Nanobody Substitutions at the Surface of an ABM Domain-Containing Protein

The target is an ABM domain-containing protein from Alphaproteobacteria, possibly one domain of a longer chain.

Target sequence: MIIVTGAFTAHPDTIGRLMEICVAHSRRSRMELGCIKHHVYANCEDPLKLFFYEEWTDEDALRAHFNVPESNAFVAEARSLAADGVGPTVFTGDRQ

Starting nanobody, numbered straight along the chain: QVQLVETGGGLVQAGGSLRLSCAASGNDFDAIFMGWYRQAPGKQRELVAAILGDVLPYYADSVQGRFTISRDNAKNAVYLQMNSLTPEDTAVYFCNAIVWDSRRTLRLREYWGQGTQVTVSS

Backbone model:
Amino acid sequence: MIIVTGAFTAHPDTIGRLMEICVAHSRRSRMELGCIKHHVYANCEDPLKLFFYEEWTDEDALRAHFNVPESNAFVAEARSLAADGVGPTVFTGDRQ
Amino acid sequence: QVQLVETGGGLVQAGGSLRLSCAASGNDFDAIFMGWYRQAPGKQRELVAAILGDVLPYYADSVQGRFTISRDNAKNAVYLQMNSLTPEDTAVYFCNAIVWDSRRTLRLREYWGQGTQVTVSS
Repeated sequence: MIIVTGAFTAHPDTIGRLMEICVAHSRRSRMELGCIKHHVYANCEDPLKLFFYEEWTDEDALRAHFNVPESNAFVAEARSLAADGVGPTVFTGDRQ
Repeated sequence: QVQLVETGGGLVQAGGSLRLSCAASGNDFDAIFMGWYRQAPGKQRELVAAILGDVLPYYADSVQGRFTISRDNAKNAVYLQMNSLTPEDTAVYFCNAIVWDSRRTLRLREYWGQGTQVTVSS
């Protein structure tokens, strides 16, 4: 099982659009083969910060995700709207 | 460890052209994202152009039709052809990449170049 995390910090004038495309991206990504979880969360202490938590069945599923045209379009727009970002960060492990 | 090195910056008159190059040093290089950012004095860094996977390149609205990004996977390089330059394009241009670690196929790392100055005089 593969865990992926990522984060974006928006500008005040881009947070609305960034949230919108993040939610759409998670909804679309959850329909991909091998996606177990894909959710975006707002930081309760900083309303400009968004966090992704993702679970994928295996490496092949994650590598396929990075080649989905709609996912790549999201990444480009999100990086254009964000002031800063972290990730994606990849972890391997099994649920106990 | 990957090192990104930018070349091709400089001084050019408005209407002119420059070609930026970014070459990666290091072992095997498998990027999921390669792009160019720029930062003008007193402004925030902005994404200018990017290549992600096998999809069409991304361009910021301000450079669409004037700039062309291309990638040479055999040389681990990305290029930015900049045409019809204006003084508003004056900035430090940074190469950026997110790559699979060649020693760990599931580890992603982000790298930045040191930047190359582009100055467009009127």

Every structure here is a computer model, and every verdict on binding is calculated from such models; nothing was measured in a lab.

Q: The first mutant carries Ile32→Leu. Ile32 sits in CDR1 of the nanobody, where its side chain rests against the target's Phe66, a helix residue. What happens when one greasy side chain replaces another of the same size?

A: Predicted affinity is much lower, and the working design stays as it was. The model no longer places the nanobody on this site with any confidence, so there are no reliable new contacts to read. Leucine has as many carbons as isoleucine but branches at a different point, so the spot beside Phe66 may be sensitive to side-chain shape as well as greasiness.

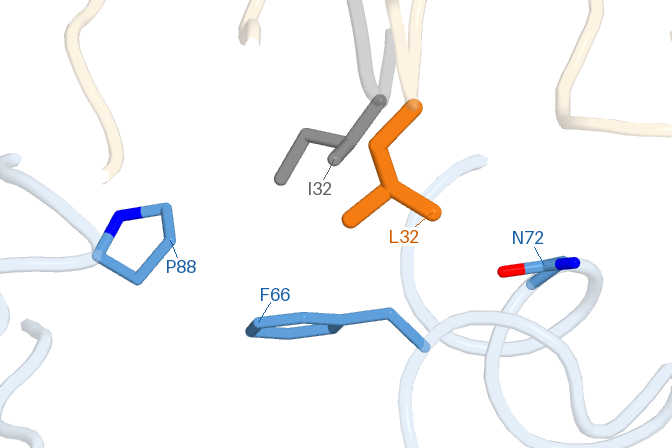
Ile32→Leu in close-up near the target's Phe66, Asn72 and Pro88, with the old side chain in gray, the new one in orange and target residues in blue. Each close-up shows one of several predicted models, with close polar atoms joined by dashes; the text counts only contacts that most of the models share.

Q: Next comes Trp100→Phe, in CDR3. Trp100 lies against the target's Arg63 and Phe66, neighbors on the same helix. Can a smaller aromatic ring do the same job?

A: The predicted effect is negative, clearly but not drastically, and Trp100 is kept. Phe100 still reaches both Arg63 and Phe66, and nearby Leu106 even picks up a contact with the target's Val90. The list of contacts therefore doesn't show the loss. A likely reason is size: phenylalanine has less aromatic surface to lay over the same two residues.

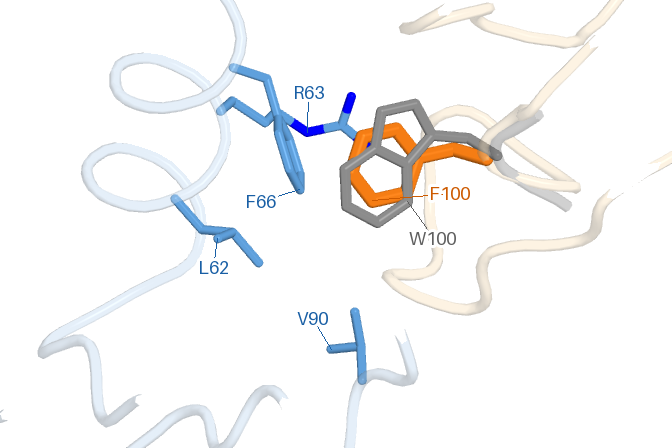
Trp100→Phe in close-up, with the target's Leu62, Arg63, Phe66 and Val90.

Q: Back in CDR1, another mutant tries Ile32→Val. The residue being replaced is the same one that touches the target's Phe66. Valine keeps isoleucine's branch point but is one carbon shorter. Is that close enough?

A: This substitution is predicted to diminish binding severely, so Ile32 remains. Again the model finds no dependable placement for the mutant. Valine offers less greasy surface to Phe66, which may be part of the reason. Taken with the leucine result, it suggests that both the size and the shape of isoleucine matter here.

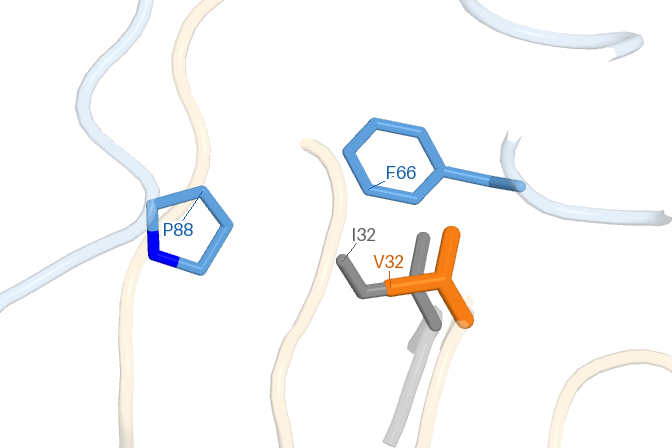
Ile32→Val in close-up, with the target's Phe66 and Pro88.

Q: What does Leu106→Lys do? Leu106, in CDR3, nestles among the target's Ile2, Glu59 and Thr92. The lysine brings a positive charge to a spot that contains one acidic residue, Glu59, but also greasy surface.

A: Predicted affinity falls steeply, and the working design is unchanged. The mutant has no trustworthy pose, so whether Lys106 ever pairs with Glu59 can't be said. The probable cost is that a charged side chain gives up the greasy contact leucine made, notably with Ile2, and must shed water to sit in its place.

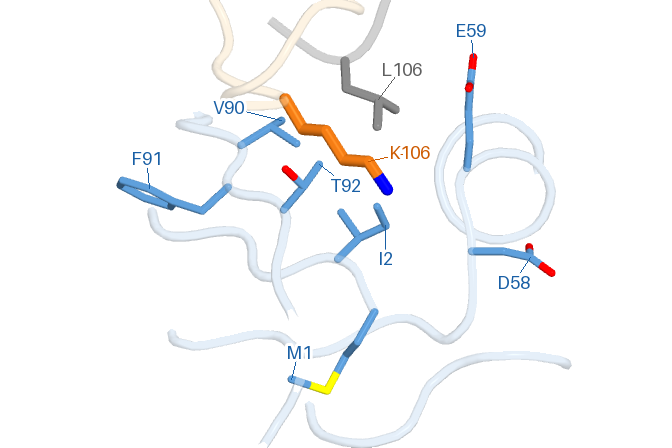
Leu106→Lys laid onto the earlier design's pose, with the target's Met1, Ile2, Asp58, Glu59, Val90, Phe91 and Thr92.

Q: Met34→Leu is a different kind of substitution. Met34 belongs to CDR1 but has no lasting contact with the target. Can swapping one greasy residue for another matter at a position like this?

A: The predicted effect is positive, and Leu34 is carried forward into the working design. Leu34 doesn't touch the target steadily either, so the contacts don't explain the gain. It could come from within the nanobody, for example from how the residue packs against its own neighbors, but that is only a guess.

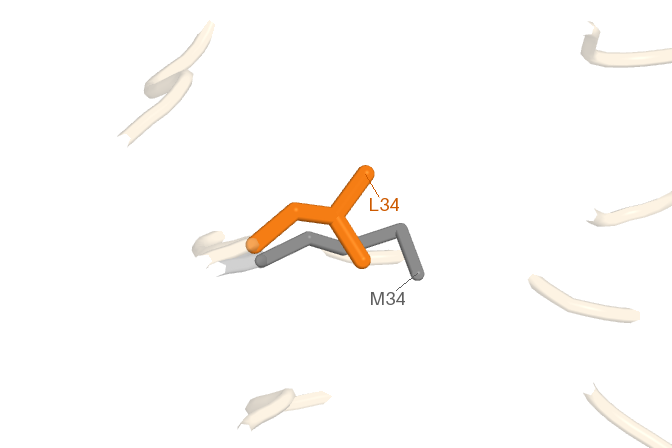
Met34→Leu in close-up, with no target residue near enough to be drawn.

Q: With Leu34 in place, the next mutant has Phe33→Ser. Phe33, also in CDR1, lies against the target's Arg79. What if that broad aromatic ring becomes a small polar group?

A: Predicted affinity is far lower, and Phe33 stays. The modeled complex loses its confident placement altogether. Serine is too small to cover the long side chain of Arg79 as phenylalanine does, and losing that aromatic surface is the simplest explanation.

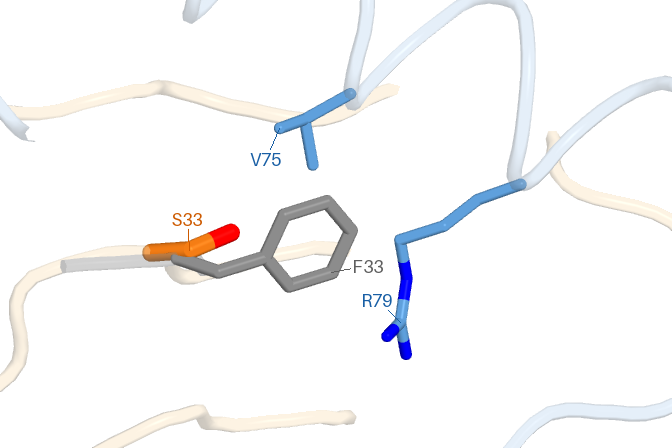
Phe33→Ser laid onto the earlier design's pose, with the target's Val75 and Arg79.

Q: Leu108 in CDR3 fits among three target residues: Phe66 from a helix, Pro88 from a loop and Val90 from a strand. Leu108→Gln keeps a similar length but ends in a polar amide. How does this setting take it?

A: Badly, according to the model: the substitution is predicted to reduce binding by a wide margin, and leucine is retained. No confident arrangement emerges for Gln108. All three target neighbors are greasy, so an amide placed among them would probably lose hydrogen bonds to water without an obvious replacement.

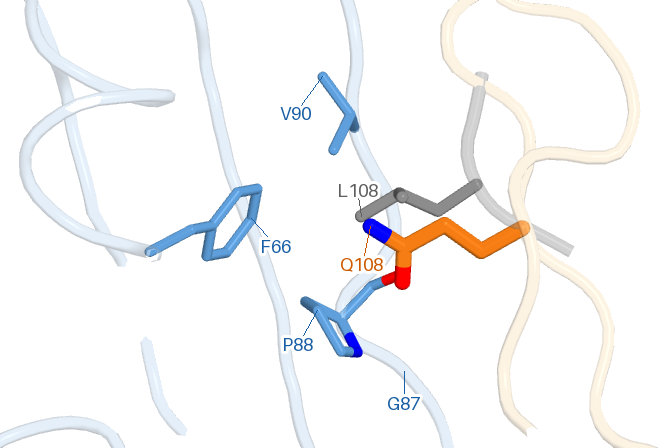
Leu108→Gln in close-up, with the target's Phe66, Gly87, Pro88 and Val90.

Q: If the surroundings of Leu108 are greasy, what about a larger greasy residue? Leu108→Trp puts a bulky aromatic ring system beside the same Phe66, Pro88 and Val90.

A: The predicted effect is strongly negative here too, and the working design keeps Leu108. The mutant isn't placed reliably at the site. Tryptophan is not short of greasy surface, so bulk is the likelier problem: the space that holds leucine may be too small for it.

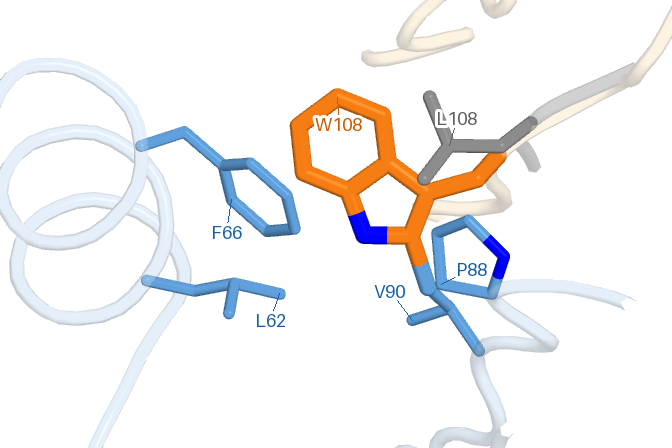
Leu108→Trp in close-up, with the target's Leu62, Phe66, Pro88 and Val90.

Q: Glu110, near the end of CDR3, forms a salt bridge with the target's Arg79. Glu110→Tyr removes the negative charge and adds an aromatic ring with a hydroxyl group. Can new contacts make up for the lost charge pair?

A: Not in this model, which gives a much lower predicted affinity; Glu110 stays. Tyr110 does find partners, since its side chain hydrogen-bonds to the backbone of the target's Gly87 and Pro88 and rests on Gly87. Meanwhile, the nanobody's Leu47 loses its contact with the target's Ser80. Tyrosine is both uncharged and bulkier than glutamate, and either difference could contribute.

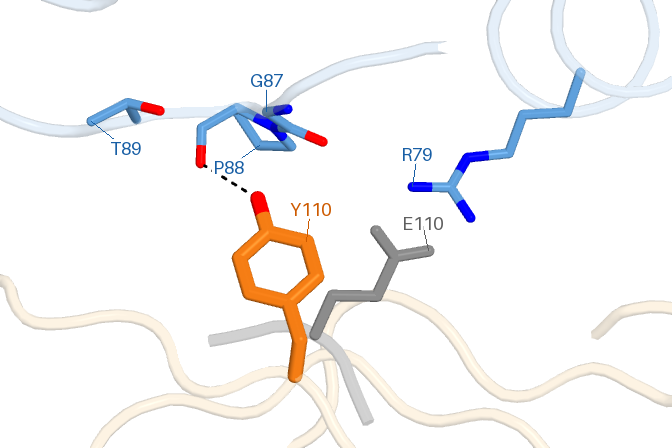
Glu110→Tyr in close-up, with the target's Arg79, Gly87, Pro88 and Thr89.

Q: In CDR2, Leu52 touches the target's Asn72 and Val75, and its backbone hydrogen-bonds to Asn72. What does the slightly smaller Leu52→Val do?

A: It is predicted to boost binding, and Val52 joins Leu34 in the working design. The contacts change in both directions. Val52 touches Asn72, Val75 and Ala76 but no longer makes the backbone hydrogen bond. Elsewhere on the nanobody, Phe33 reaches Val75, Tyr58 hydrogen-bonds to Ser80 and Leu106 meets Val90, while Asp30 loses its salt bridge with Arg63. Valine's compact shape may suit this stretch of helix better, though the mixed changes leave that uncertain.

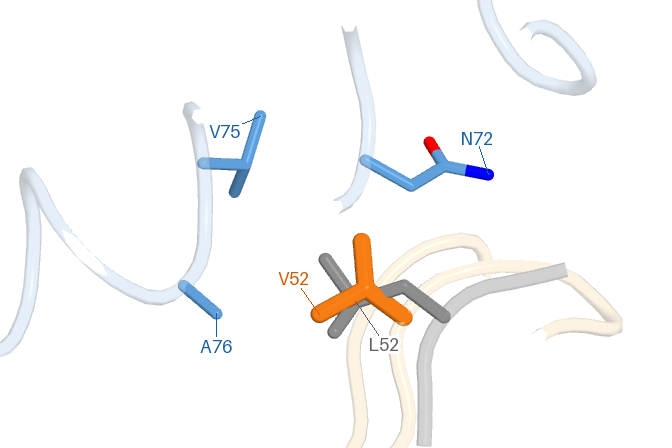
Leu52→Val in close-up, with the target's Asn72, Val75 and Ala76.

Q: Thr105→Ser trims a single methyl group in CDR3. In the working design, Thr105 has only marginal contact with the target's Arg63. Does such a small cut register?

A: Predicted affinity is essentially unchanged, and threonine is kept. The backbone of Ser105 now hydrogen-bonds to Arg63, while Leu106 gives up its contact with Val90. These two shifts may roughly cancel. With so little side-chain contact at stake, a near-neutral result is unsurprising.

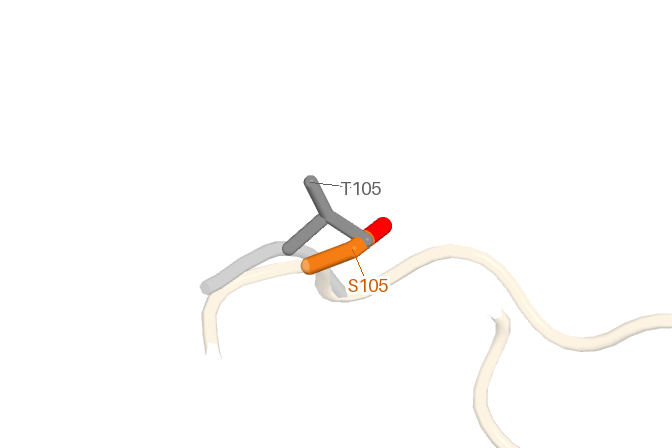
Thr105→Ser in close-up, with no target residue near enough to be drawn.

Q: Gly53 in CDR2 has no side chain and only brushes the target's Asn72. Gly53→Thr adds a small branched group that can hydrogen-bond. Does it find a use?

A: It does find a partner, yet predicted affinity is lower, and the glycine remains. The side chain of Thr53 hydrogen-bonds to the backbone of the target's Phe66, but the nanobody's Val55 loses its contact with Pro69. Giving glycine a side chain adds bulk and limits the loop's flexibility, which may cost more than the new bond returns.

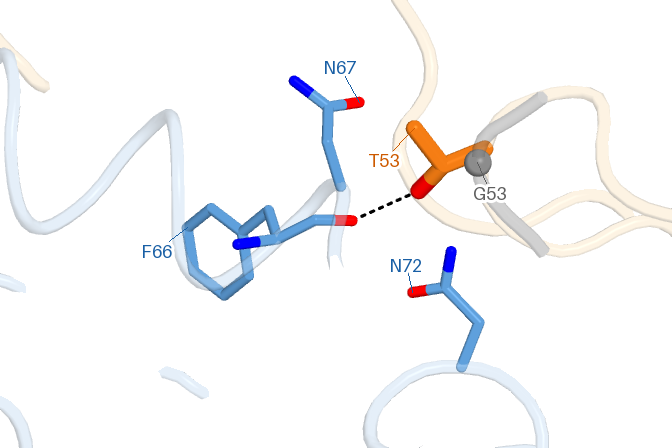
Gly53→Thr in close-up, with the target's Phe66, Asn67 and Asn72.

Q: Ile32→Leu now returns, this time alongside Leu34 and Val52. Ile32 still touches the target's Phe66. Does the altered background change the result?

A: The substitution is again predicted to weaken binding, though less drastically than before, and Ile32 stays. This time the mutant has a readable pose. Leu32 keeps the contact with Phe66, and the backbone of Thr105 gains a hydrogen bond to Arg63, but Phe33 no longer reaches Val75. The different branching of leucine may disturb its surroundings even while the main contact survives.

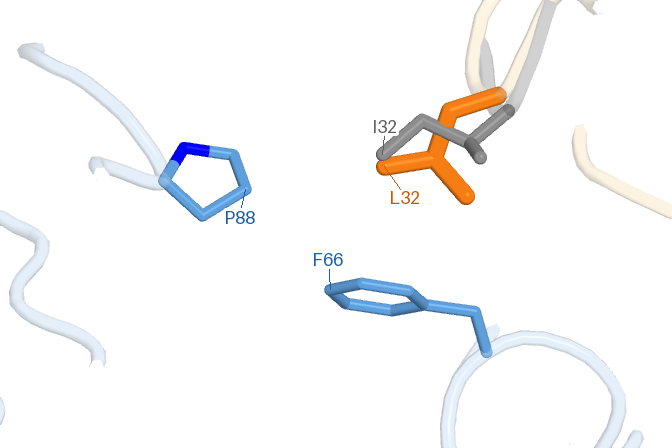
Ile32→Leu in close-up in the later design, with the target's Phe66 and Pro88.

Q: Glu110→Asp keeps the negative charge but shortens the side chain that carries it. Glu110 is paired with the target's Arg79. Is the charge enough without the reach?

A: The predicted effect is close to neutral, so glutamate is kept. Asp110 makes no steady contact with the target, and Leu106 loses Val90, but the nanobody's Asp30 forms a salt bridge with the target's Arg63. That new charge pair may offset the lost one. Asp110 also remains negative near Arg79, unlike the tyrosine tried earlier.

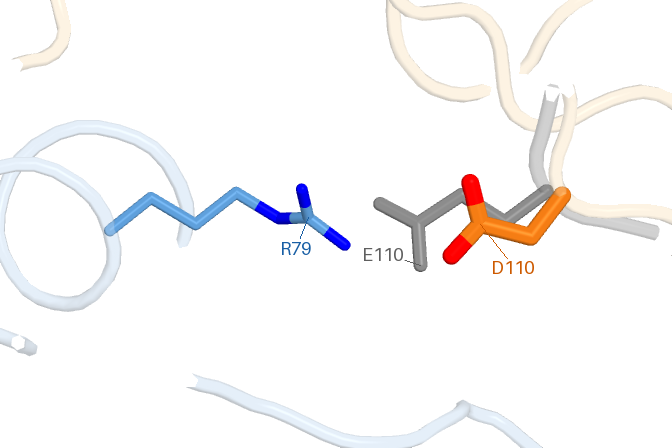
Glu110→Asp in close-up, with the target's Arg79.

Q: Another mutant returns to Leu108, still set among the target's Phe66, Pro88 and Val90. Leu108→Asp makes the side chain shorter and negatively charged. How does that fare?

A: Predicted affinity drops sharply, and the working design holds on to leucine. The model can't settle the mutant at the site. A charged group is costly to bury among greasy neighbors, and no basic target residue is among those Leu108 touches.

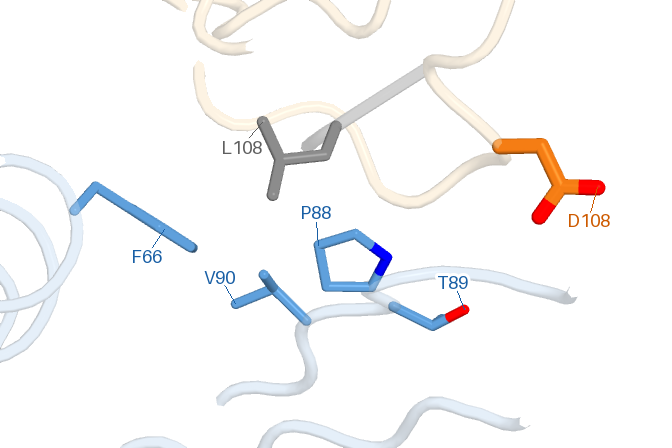
Leu108→Asp laid onto the earlier design's pose, with the target's Phe66, Pro88, Thr89 and Val90.

Q: Ile98, in CDR3, makes only light contact with the target's Arg79, Gly87 and Pro88. Ile98→Arg replaces it with a long, positively charged side chain. What follows?

A: The substitution is predicted to diminish binding greatly, and Ile98 is retained. No credible pose results. Arg98 would bring a positive charge close to Arg79, which is also positive, so repulsion is a reasonable suspect.

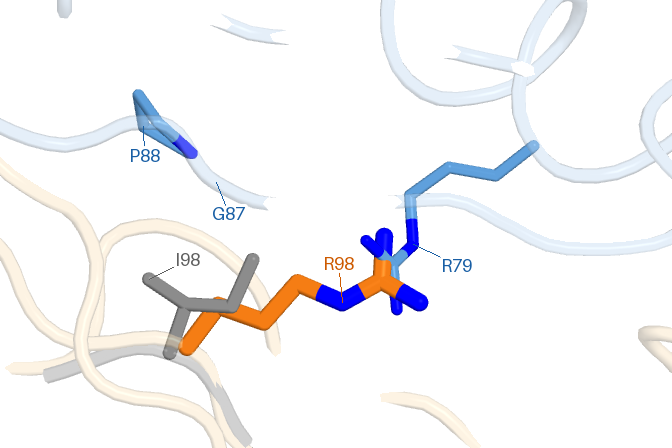
Ile98→Arg laid onto the earlier design's pose, with the target's Arg79, Gly87 and Pro88.

The overall best design is therefore the starting nanobody with Met34→Leu + Leu52→Val. Its predicted affinity is far higher than the start's, though the model is only moderately confident in the interface.

Final nanobody: QVQLVETGGGLVQAGGSLRLSCAASGNDFDAIFLGWYRQAPGKQRELVAAIVGDVLPYYADSVQGRFTISRDNAKNAVYLQMNSLTPEDTAVYFCNAIVWDSRRTLRLREYWGQGTQVTVSS

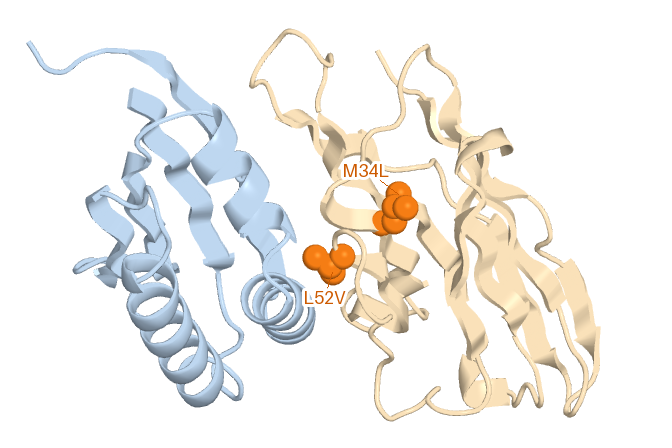
The whole final complex, with the target in pale blue, the nanobody in pale orange and the side chains that differ from the start as orange spheres.

What does this target want from a binder? The predictions favor a greasy core with a few well-placed polar and charged contacts around it. Leucine at 108 suits the pocket formed by Phe66, Pro88 and Val90, where a polar, a charged and a much bulkier side chain all do badly. Leucine at 106 serves the patch around Ile2, and the one charged replacement tried there is strongly disfavored. Near Phe66, isoleucine at 32 is favored over both leucine and valine, and tryptophan at 100 over phenylalanine.

Arg79 is the main polar anchor. The predictions favor an aromatic residue at 33 to cover it and an acid at 110 to balance its charge; glutamate and aspartate score about alike there, while tyrosine does much worse. A positive charge at 98, close to Arg79, is best avoided.

Along the helix at Asn72, Val75 and Ala76, compact valine at 52 is favored over leucine, and glycine at 53 over threonine. Position 105 tolerates serine. Leucine at 34 helps without touching the target, a reminder that residues behind the interface can matter too. Tyr37, Gln44, Leu47, Val55, Tyr58 and Asn96 also contact the target in the final model, but none was varied, so their importance remains open.